The starting design is a 79-residue, three-helix minibinder modelled against bacterial dihydrofolate reductase.

Target sequence: MEVFIIAAISANGMIGQGAEESSLTWTSKEDLKFFIDKTKEAGAMIMGNSTFKTIGKPLPGRLMVVMTRDPKEKMGVEGELIYTSDSPHEILADLKMKGFDKVAIAGGTQIYSLFLDAGLVTDLYLTVEPVLFGGGTPLLREMDRIDLELIETKPVGTQAVLLHYQVK

Starting design: MEKFGLTEEELKEAREISRARKDDENLSEESRENAKMYVEIFDALLNGEELSEEQRKFIGENRNGMLIFIYAFVIEPKQ

Folding the sequences together gives this model.
């Protein structure tokens, strides 16, 4: 099973600037298309509830698994939307049983960190956007060093670079 | 709107979708509350108003979800 993180980051590794954010987008439309296409190809994606509630409904063509502490207070949609408090291992075992062989980890920081810390992530797809944040929300919380192998680099539009890493 | 990367028509459509979401009883209360913020933010942008500190904080904390929402439900369906 391929379990991949997909994220846009600033040139200094941030996924956002927090309260200092003055723009809806520093992520290119080309990268958003890549995100949508990659998650459709996987067919299954995992995210935190804080990210899902800003999307607000299931994305077409994907089973969305939303991690929350209070899943019993939330209404899922059969085949499209699951709320869960299961562990990363339990979630991936269920998706494997459902026939998924690729799973996207769509964040945020806590979800990326949770799956990486569990040793369950196989790949990272990181788009580096042409922006620096002097502070903000890092890709990961504090955790042990994880070594990566670079598989591919390619341009995204004219101003960004996609990095494909495998976790060693 | 160069600094937001959206046309006026894209902003208007995003606002209308968000207006529908804030009243959608099939969505969670949290999702409906977030949709109310979307309406306020898109309305401010369409009126040429500066965003409040609360609106800027919301964008900073929810940016990826907002961008996915706009692309998946406003931009991509028109392609």
């Amino acid at each position: 099973m391929e379990v991949f993180i997909i994220a846009a980051i600033s040139a200094n590794g941030m996924i956002g600037q927090g309260a200092e954010e003055s723009s809806l987008t520093w992520t290119s439309k080309e990268d958003l298309k890549f995100f949508i296409d990659k998650t459709k190809e996987a067919g299954a994606m995992i995210m935190g509830n804080s990210t899902f509630k800003t999307i607000g409904k299931p994305l077409p063509g994907r089973l969305m698994v939303v991690m929350t502490r209070d899943p019993k207070e939330k209404m899922g949609v059969e085949g499209e939307l699951i709320y869960t408090s299961d562990s990363p291992h339990e979630i991936l075992a269920d998706l494997k049983m459902k026939g998924f062989d690729k799973v996207a980890i769509a964040g945020g920081t806590q979800i990326y960190s949770l799956f990486l810390d569990a040793g369950l992530v196989t790949d990272l797809y990181l788009t580096v956007e042409p922006v620096l944040f002097g502070g903000g929300t890092p890709l990961l919380r504090e955790m042990d060093r994880i070594d990566l192998e670079l598989i591919e680099t390619k341009p995204v539009g004219t101003q960004a670079v996609l990095l494909h890493y495998q976790v060693k | 709107m160069e600094k937001f990367g959206l046309t006026e028509e894209e902003l208007k459509e995003a606002r209308e979708i968000s207006r529908a979401r804030k009243d959608d009883e099939n969505l969670s209360e949290e999702s409906r509350e977030n949709a109310k913020m979307y309406v306020e933010i898109f309305d401010a942008l369409l009126n040429g108003e500066e965003l409040s500190e609360e609106q800027r904080k919301f964008i900073g904390e929810n940016r990826n979800g907002m961008l996915i929402f706009i692309y998946a439900f406003v931009i991509e369906p028109k392609q």

Helix 3 supplies most of the interface, laying L67, I68, Y71 and F73 against a largely hydrophobic surface that includes target L32, F35, I36, I55 and L59. Binder F4, I59 and M66 gather around target L24, while helix 2 makes polar contacts with target N49, K53, T54 and K74. Every structure and every effect on binding described here comes from computation, not experiment.

## Design 1: positions 21, 62 and 76

With R21H, N62G and E76D, the design is expected to be a weaker binder than the start. Binder R21 only grazes the target, but N62 rests on target T54 and E76 forms a salt bridge with target K40. Glycine removes a side chain and aspartate shortens the acid's reach. Either could matter, but the mutant has no reliable placement to inspect.

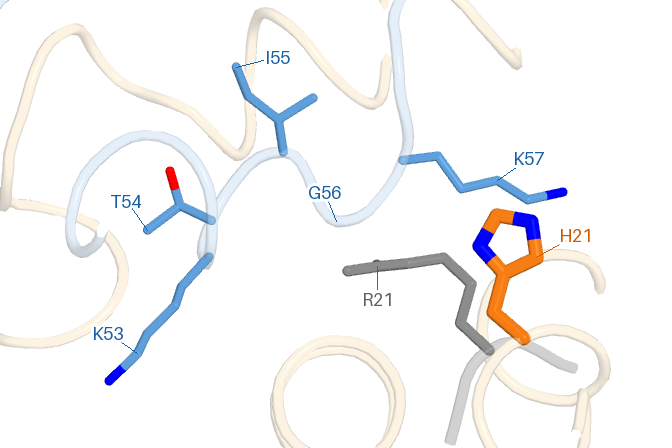
R21H near target K53 to K57, with the old side chain gray, the new one orange and target residues blue. These views use one predicted model apiece and draw its polar contacts as dashes; the text goes by what most predictions agree on, which may be fewer bonds.

## Design 2: positions 30 and 68

E30L with I68V comes out behind the start in the prediction. Leucine cannot reproduce E30's hydrogen bond to target N49 or its salt bridge with target K74, and valine offers less bulk to target F35, I55 and L59. The model cannot settle on a binding arrangement, so both explanations remain inferences.

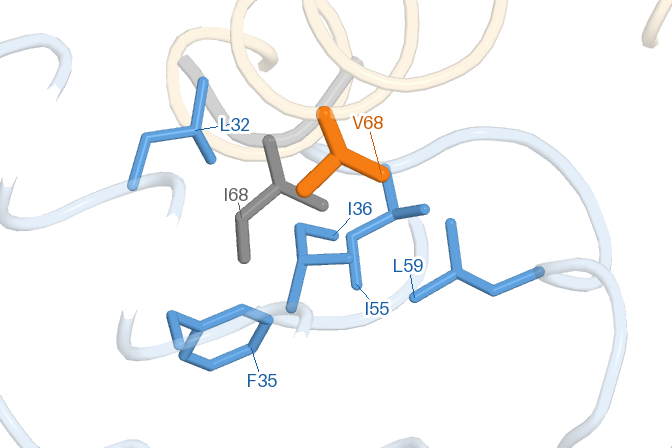
I68V beside target L32, F35, I36, I55 and L59.

## Design 3: position 38

Y38K makes the modelled interaction much stronger. In helix 2, lysine keeps the tyrosine's hydrogen bond to the backbone of target T54 but gives up the ring's packing there. Binder N34 and N62 now also hydrogen-bond to that threonine, and binder R63 gains a salt bridge with target E21. A slimmer, flexible side chain may let these polar groups settle into place. This becomes the best design so far.

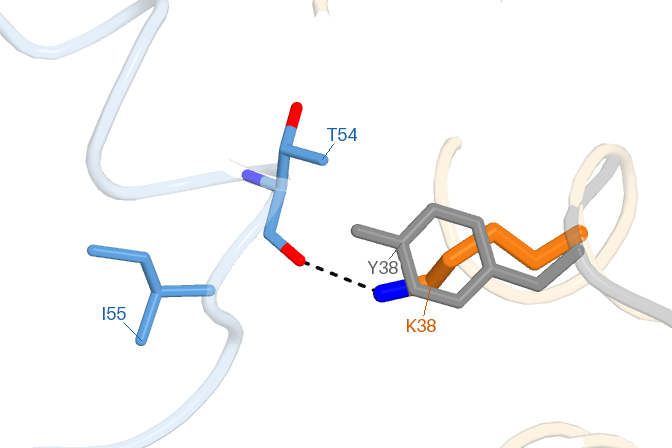
Y38K beside target T54 and I55.

## Design 4: positions 4, 31 and 38

The combination of F4H, S31W and K38Q is expected to hurt badly, and no dependable pose emerges. Histidine puts a more polar ring where F4 lies against target S22 to L24. Tryptophan may crowd target K53 and G56, which S31 merely brushes, and glutamine may not preserve K38's bond to the backbone of target T54. Their effects cannot be separated.

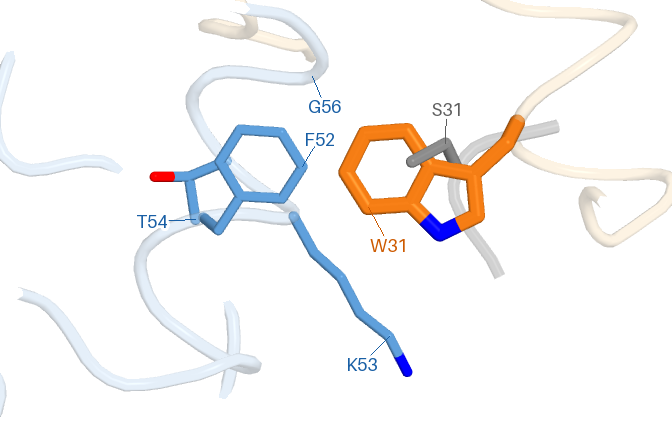
S31W near target F52, K53, T54 and G56.

## Design 5: positions 4, 27 and 64

F4L, L27I and N64L together come out far ahead in the prediction, and all are carried forward. Binder L4 keeps the phenylalanine's contact with target L24 while leaving the neighbouring serines, and I27 still lies against target K57. In helix 3, N64 scarcely reached target I15, whereas L64 packs against target T51. Binder S31 also gains a hydrogen bond to the backbone of target K53. The new nonpolar contact at 64 is a plausible contributor, but the credit belongs to the set.

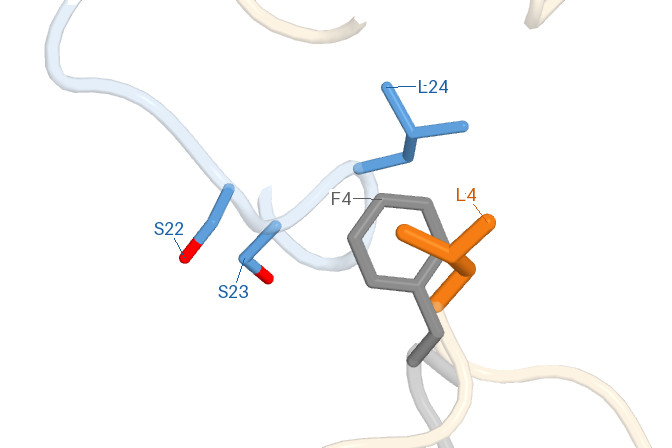
F4L beside target S22, S23 and L24.

## Design 6: position 65

G65Y is expected to give a much weaker binder than the best design so far. This helix 3 glycine sits just off target T51, T54 and I55. With tyrosine the model finds no convincing fit, which suggests the gap is too tight for a large ring.

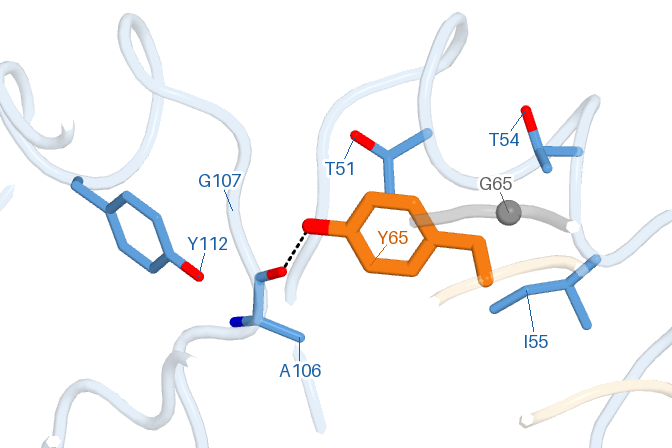
G65Y near target T51, T54, I55, A106, G107 and Y112.

## Design 7: positions 30 and 63

The modelled interaction gets weaker with E30Q and R63K. Glutamine keeps the hydrogen bond to target N49 but, being neutral, loses the salt bridge with target K74. Lysine still lies along target E21, L24 and W26, yet lacks arginine's salt bridge with target E21 and hydrogen bond to target T27. Charge at 30 and the broad guanidinium group at 63 may both matter.

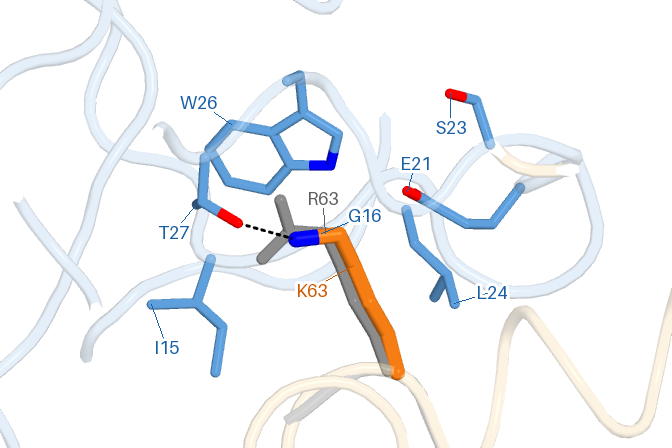
R63K among target residues including E21, L24, W26 and T27.

## Design 8: position 4

L4A falls far behind in the prediction. Leucine in this N-terminal loop covers target L24, which alanine hardly reaches. Farther away, binder R21 shifts toward target G56, D24 loses its salt bridge with target K57, and E30 gains one with target K53. The lost hydrophobic cover is the simplest explanation, though the rearrangement may contribute.

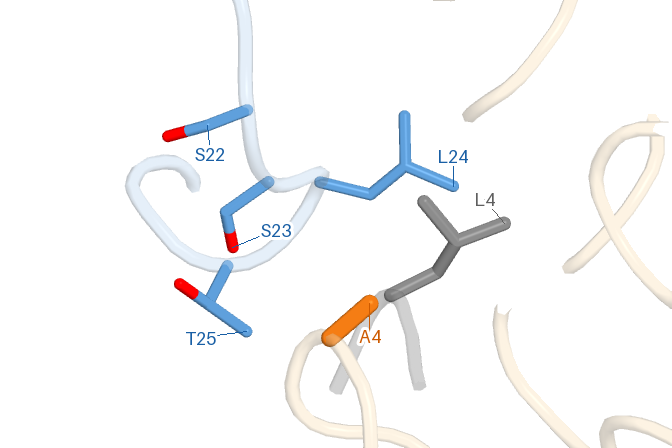
L4A beside target S22 to T25.

## Design 9: positions 67, 71 and 72

L67M, Y71F and A72T leave predicted binding about the same and are not kept. In helix 3, phenylalanine meets target L32, K33 and I36 just as tyrosine does, so the hydroxyl looks dispensable. Methionine keeps target T27 and L32 but loses target L24, while threonine adds contact with target L59. Small gains and losses may cancel.

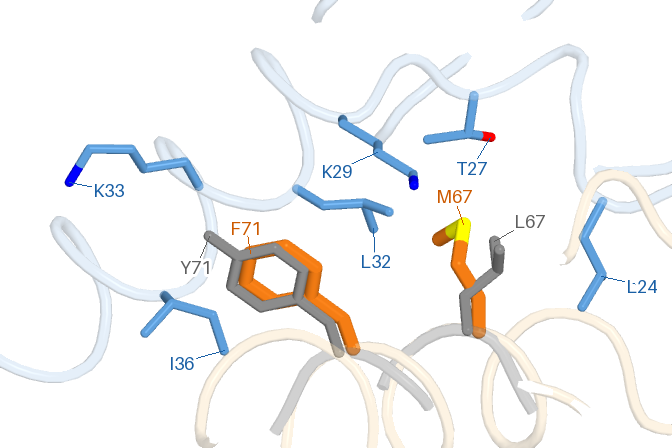
Y71F and L67M beside target L24, T27, K29, L32, K33 and I36.

## Design 10: position 2

E2Q is expected to hurt. Glutamate near the binder's N-terminus rests against target T25, whereas glutamine makes no lasting contact. The two are similar in size, so charge may be responsible, although no lost salt bridge accounts for it.

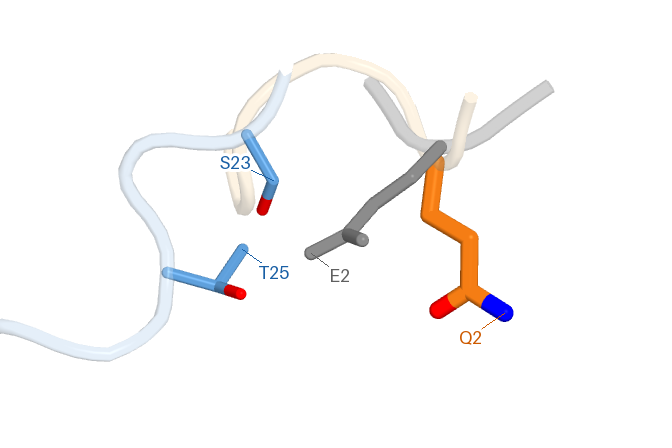
E2Q near target S23 and T25.

## Design 11: positions 10 and 21

Pairing E10D with R21K in helix 1 weakens the modelled interaction sharply. Aspartate loses E10's already marginal contact with target K29. R21 hydrogen-bonds to the backbone of target I55 and lies against target K57 despite their like charges; lysine moves to target G56. Binder D24 and I27 also lose their hold on target K57, so disruption around that lysine may explain the drop.

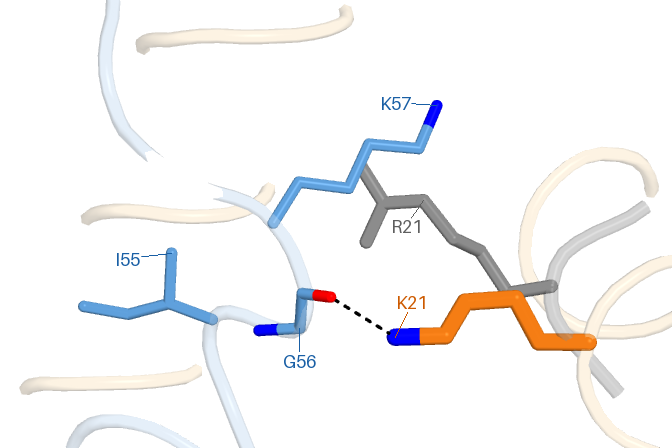
R21K beside target I55, G56 and K57.

## Design 12: positions 59, 68 and 76

A design with I59F, I68V and E76S is expected to be a far weaker binder. Phenylalanine keeps target L24 but trades target S22 for E21, and serine loses E76's glancing contact with target I36 and K40. Valine retains target F35, I55 and L59 as partners, though it may fill the space less well. These modest contact changes do not readily explain so large a loss.

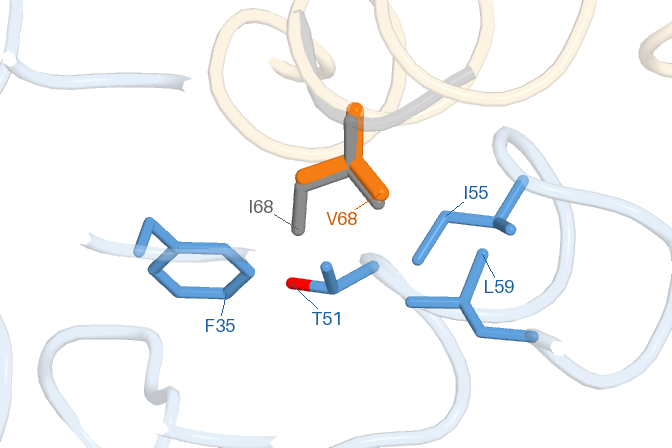
I68V beside target F35, T51, I55 and L59.

## Design 13: positions 10 and 76

E10R with E76I lands well behind in the prediction. Neither new side chain holds a steady contact, and binder I75 slips off target K29. The glutamates only skim target K29 and K40, but may offer longer-range attraction to those lysines, which isoleucine would remove and arginine would reverse.

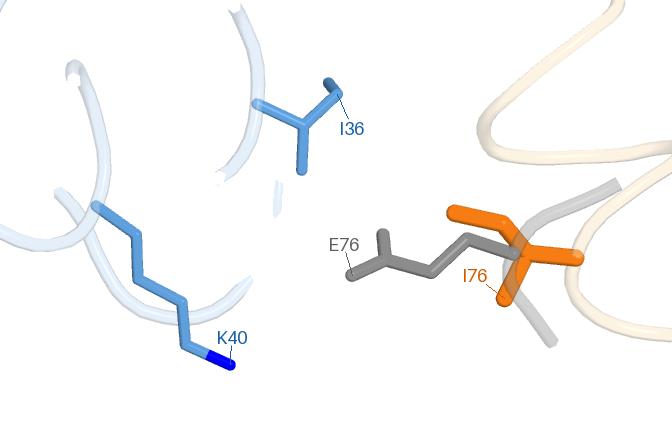
E76I near target I36 and K40.

## Design 14: positions 21 and 30

R21F and E30D together are expected to help, and both are kept in the best design so far. Phenylalanine gives up arginine's backbone hydrogen bond but lies against target G56 and K57 without placing a positive charge beside that lysine. Aspartate preserves glutamate's contacts with target N49, K53 and K74. Relief of repulsion at 21 is an appealing explanation, though neither mutation is tested alone.

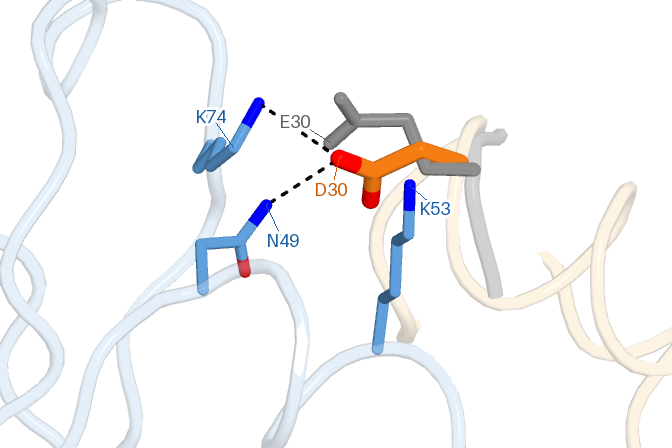
E30D beside target N49, K53 and K74.

## Design 15: position 34

N34A makes little difference to the modelled interaction and is not adopted. Alanine in helix 2 still touches target K53 but loses the packing and hydrogen bond with target T54. Binder F58 now contacts that threonine, perhaps compensating.

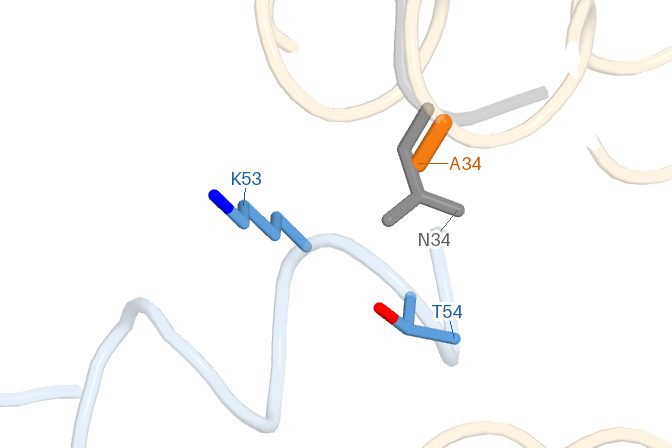
N34A beside target K53 and T54.

## Design 16: positions 31 and 67

S31A with L67A comes out about level in the prediction, so neither is kept. A31 meets target K53 as serine does. A67 gives up most of leucine's contact with target L24, T27 and L32, suggesting that this packing matters less than its appearance implies.

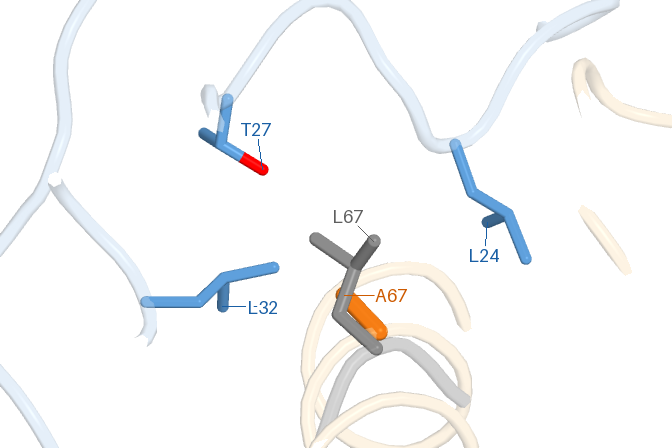
L67A near target L24, T27 and L32.

## Design 17: position 34

With N34Y, expected binding is essentially unchanged, and asparagine stays. Tyrosine lies against target K53 and T54 without the hydrogen bond, while binder S31 loses contact with target K53. Since alanine is also tolerated, neither that bond nor a particular size seems necessary here.

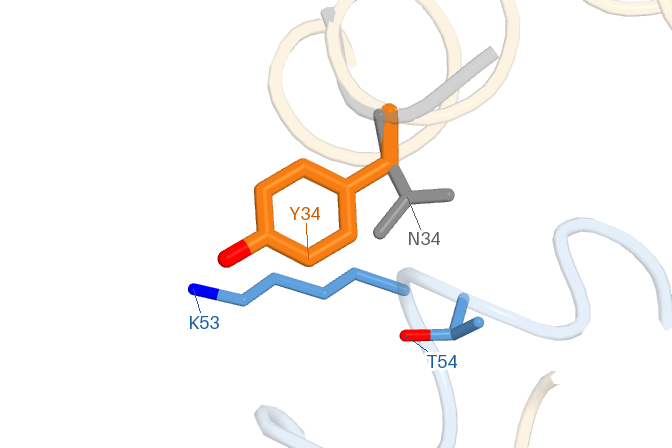
N34Y beside target K53 and T54.

## Design 18: positions 28, 60 and 67

S28W, G60L and L67M yield a weaker modelled interaction and are dropped. Where serine and glycine made little contact, tryptophan reaches target M75 and Y83, and leucine meets target Q17, A19 and L24. However, M67 retains only target L32, and binder L4, R56 and K57 lose target L24, S22 and A19, respectively. The added bulk may displace existing contacts along this target loop.

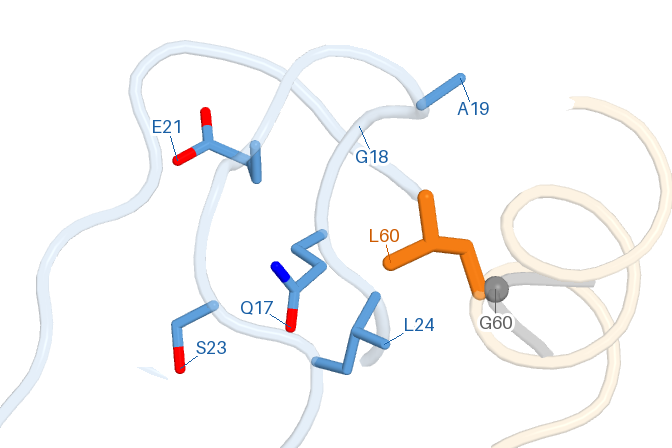
G60L among target Q17, G18, A19, E21, S23 and L24.

## What the target wants

The best design overall is design 14. It carries F4L, R21F, L27I, E30D, Y38K and N64L, has a confidently modelled interface, and is expected to be a much stronger binder than the start.

Final design: MEKLGLTEEELKEAREISRAFKDDENISEDSRENAKMKVEIFDALLNGEELSEEQRKFIGENRLGMLIFIYAFVIEPKQ

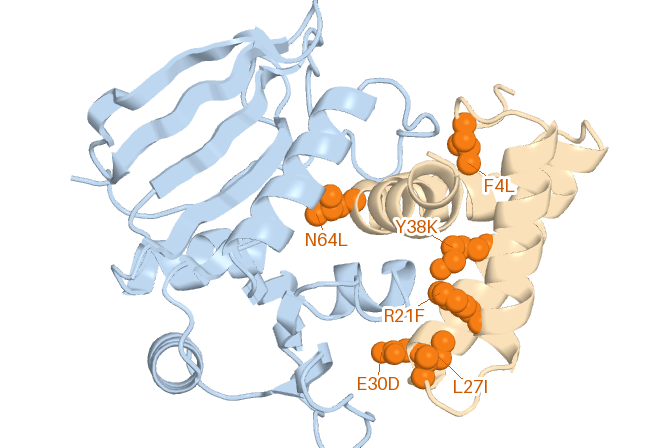
The final complex, with the target pale blue, the binder pale orange and side chains that differ from the start as orange spheres.

The predictions favor a hydrophobic helix 3 face, with binder I68, an aromatic residue at 71 and F73 covering the surface around target L32, F35, I36 and I55. Single mutations give the clearest guidance: leucine rather than alanine at binder position 4 to cover target L24, lysine rather than tyrosine at 38 beside target T54, glutamate rather than glutamine at 2, and glycine rather than a large ring at 65.

Less directly, combined mutations favor an acid at binder position 30 for target K74, arginine at 63 for target E21 and T27, and nonpolar residues at 21, 27 and 64 against target K57 and T51. Binder positions 34 and 67 appear forgiving. The predictions argue for caution in shortening I68, replacing the peripheral glutamates at 10 and 76, or adding bulk at 28, 31 and 60, although each of those changes appears only alongside others.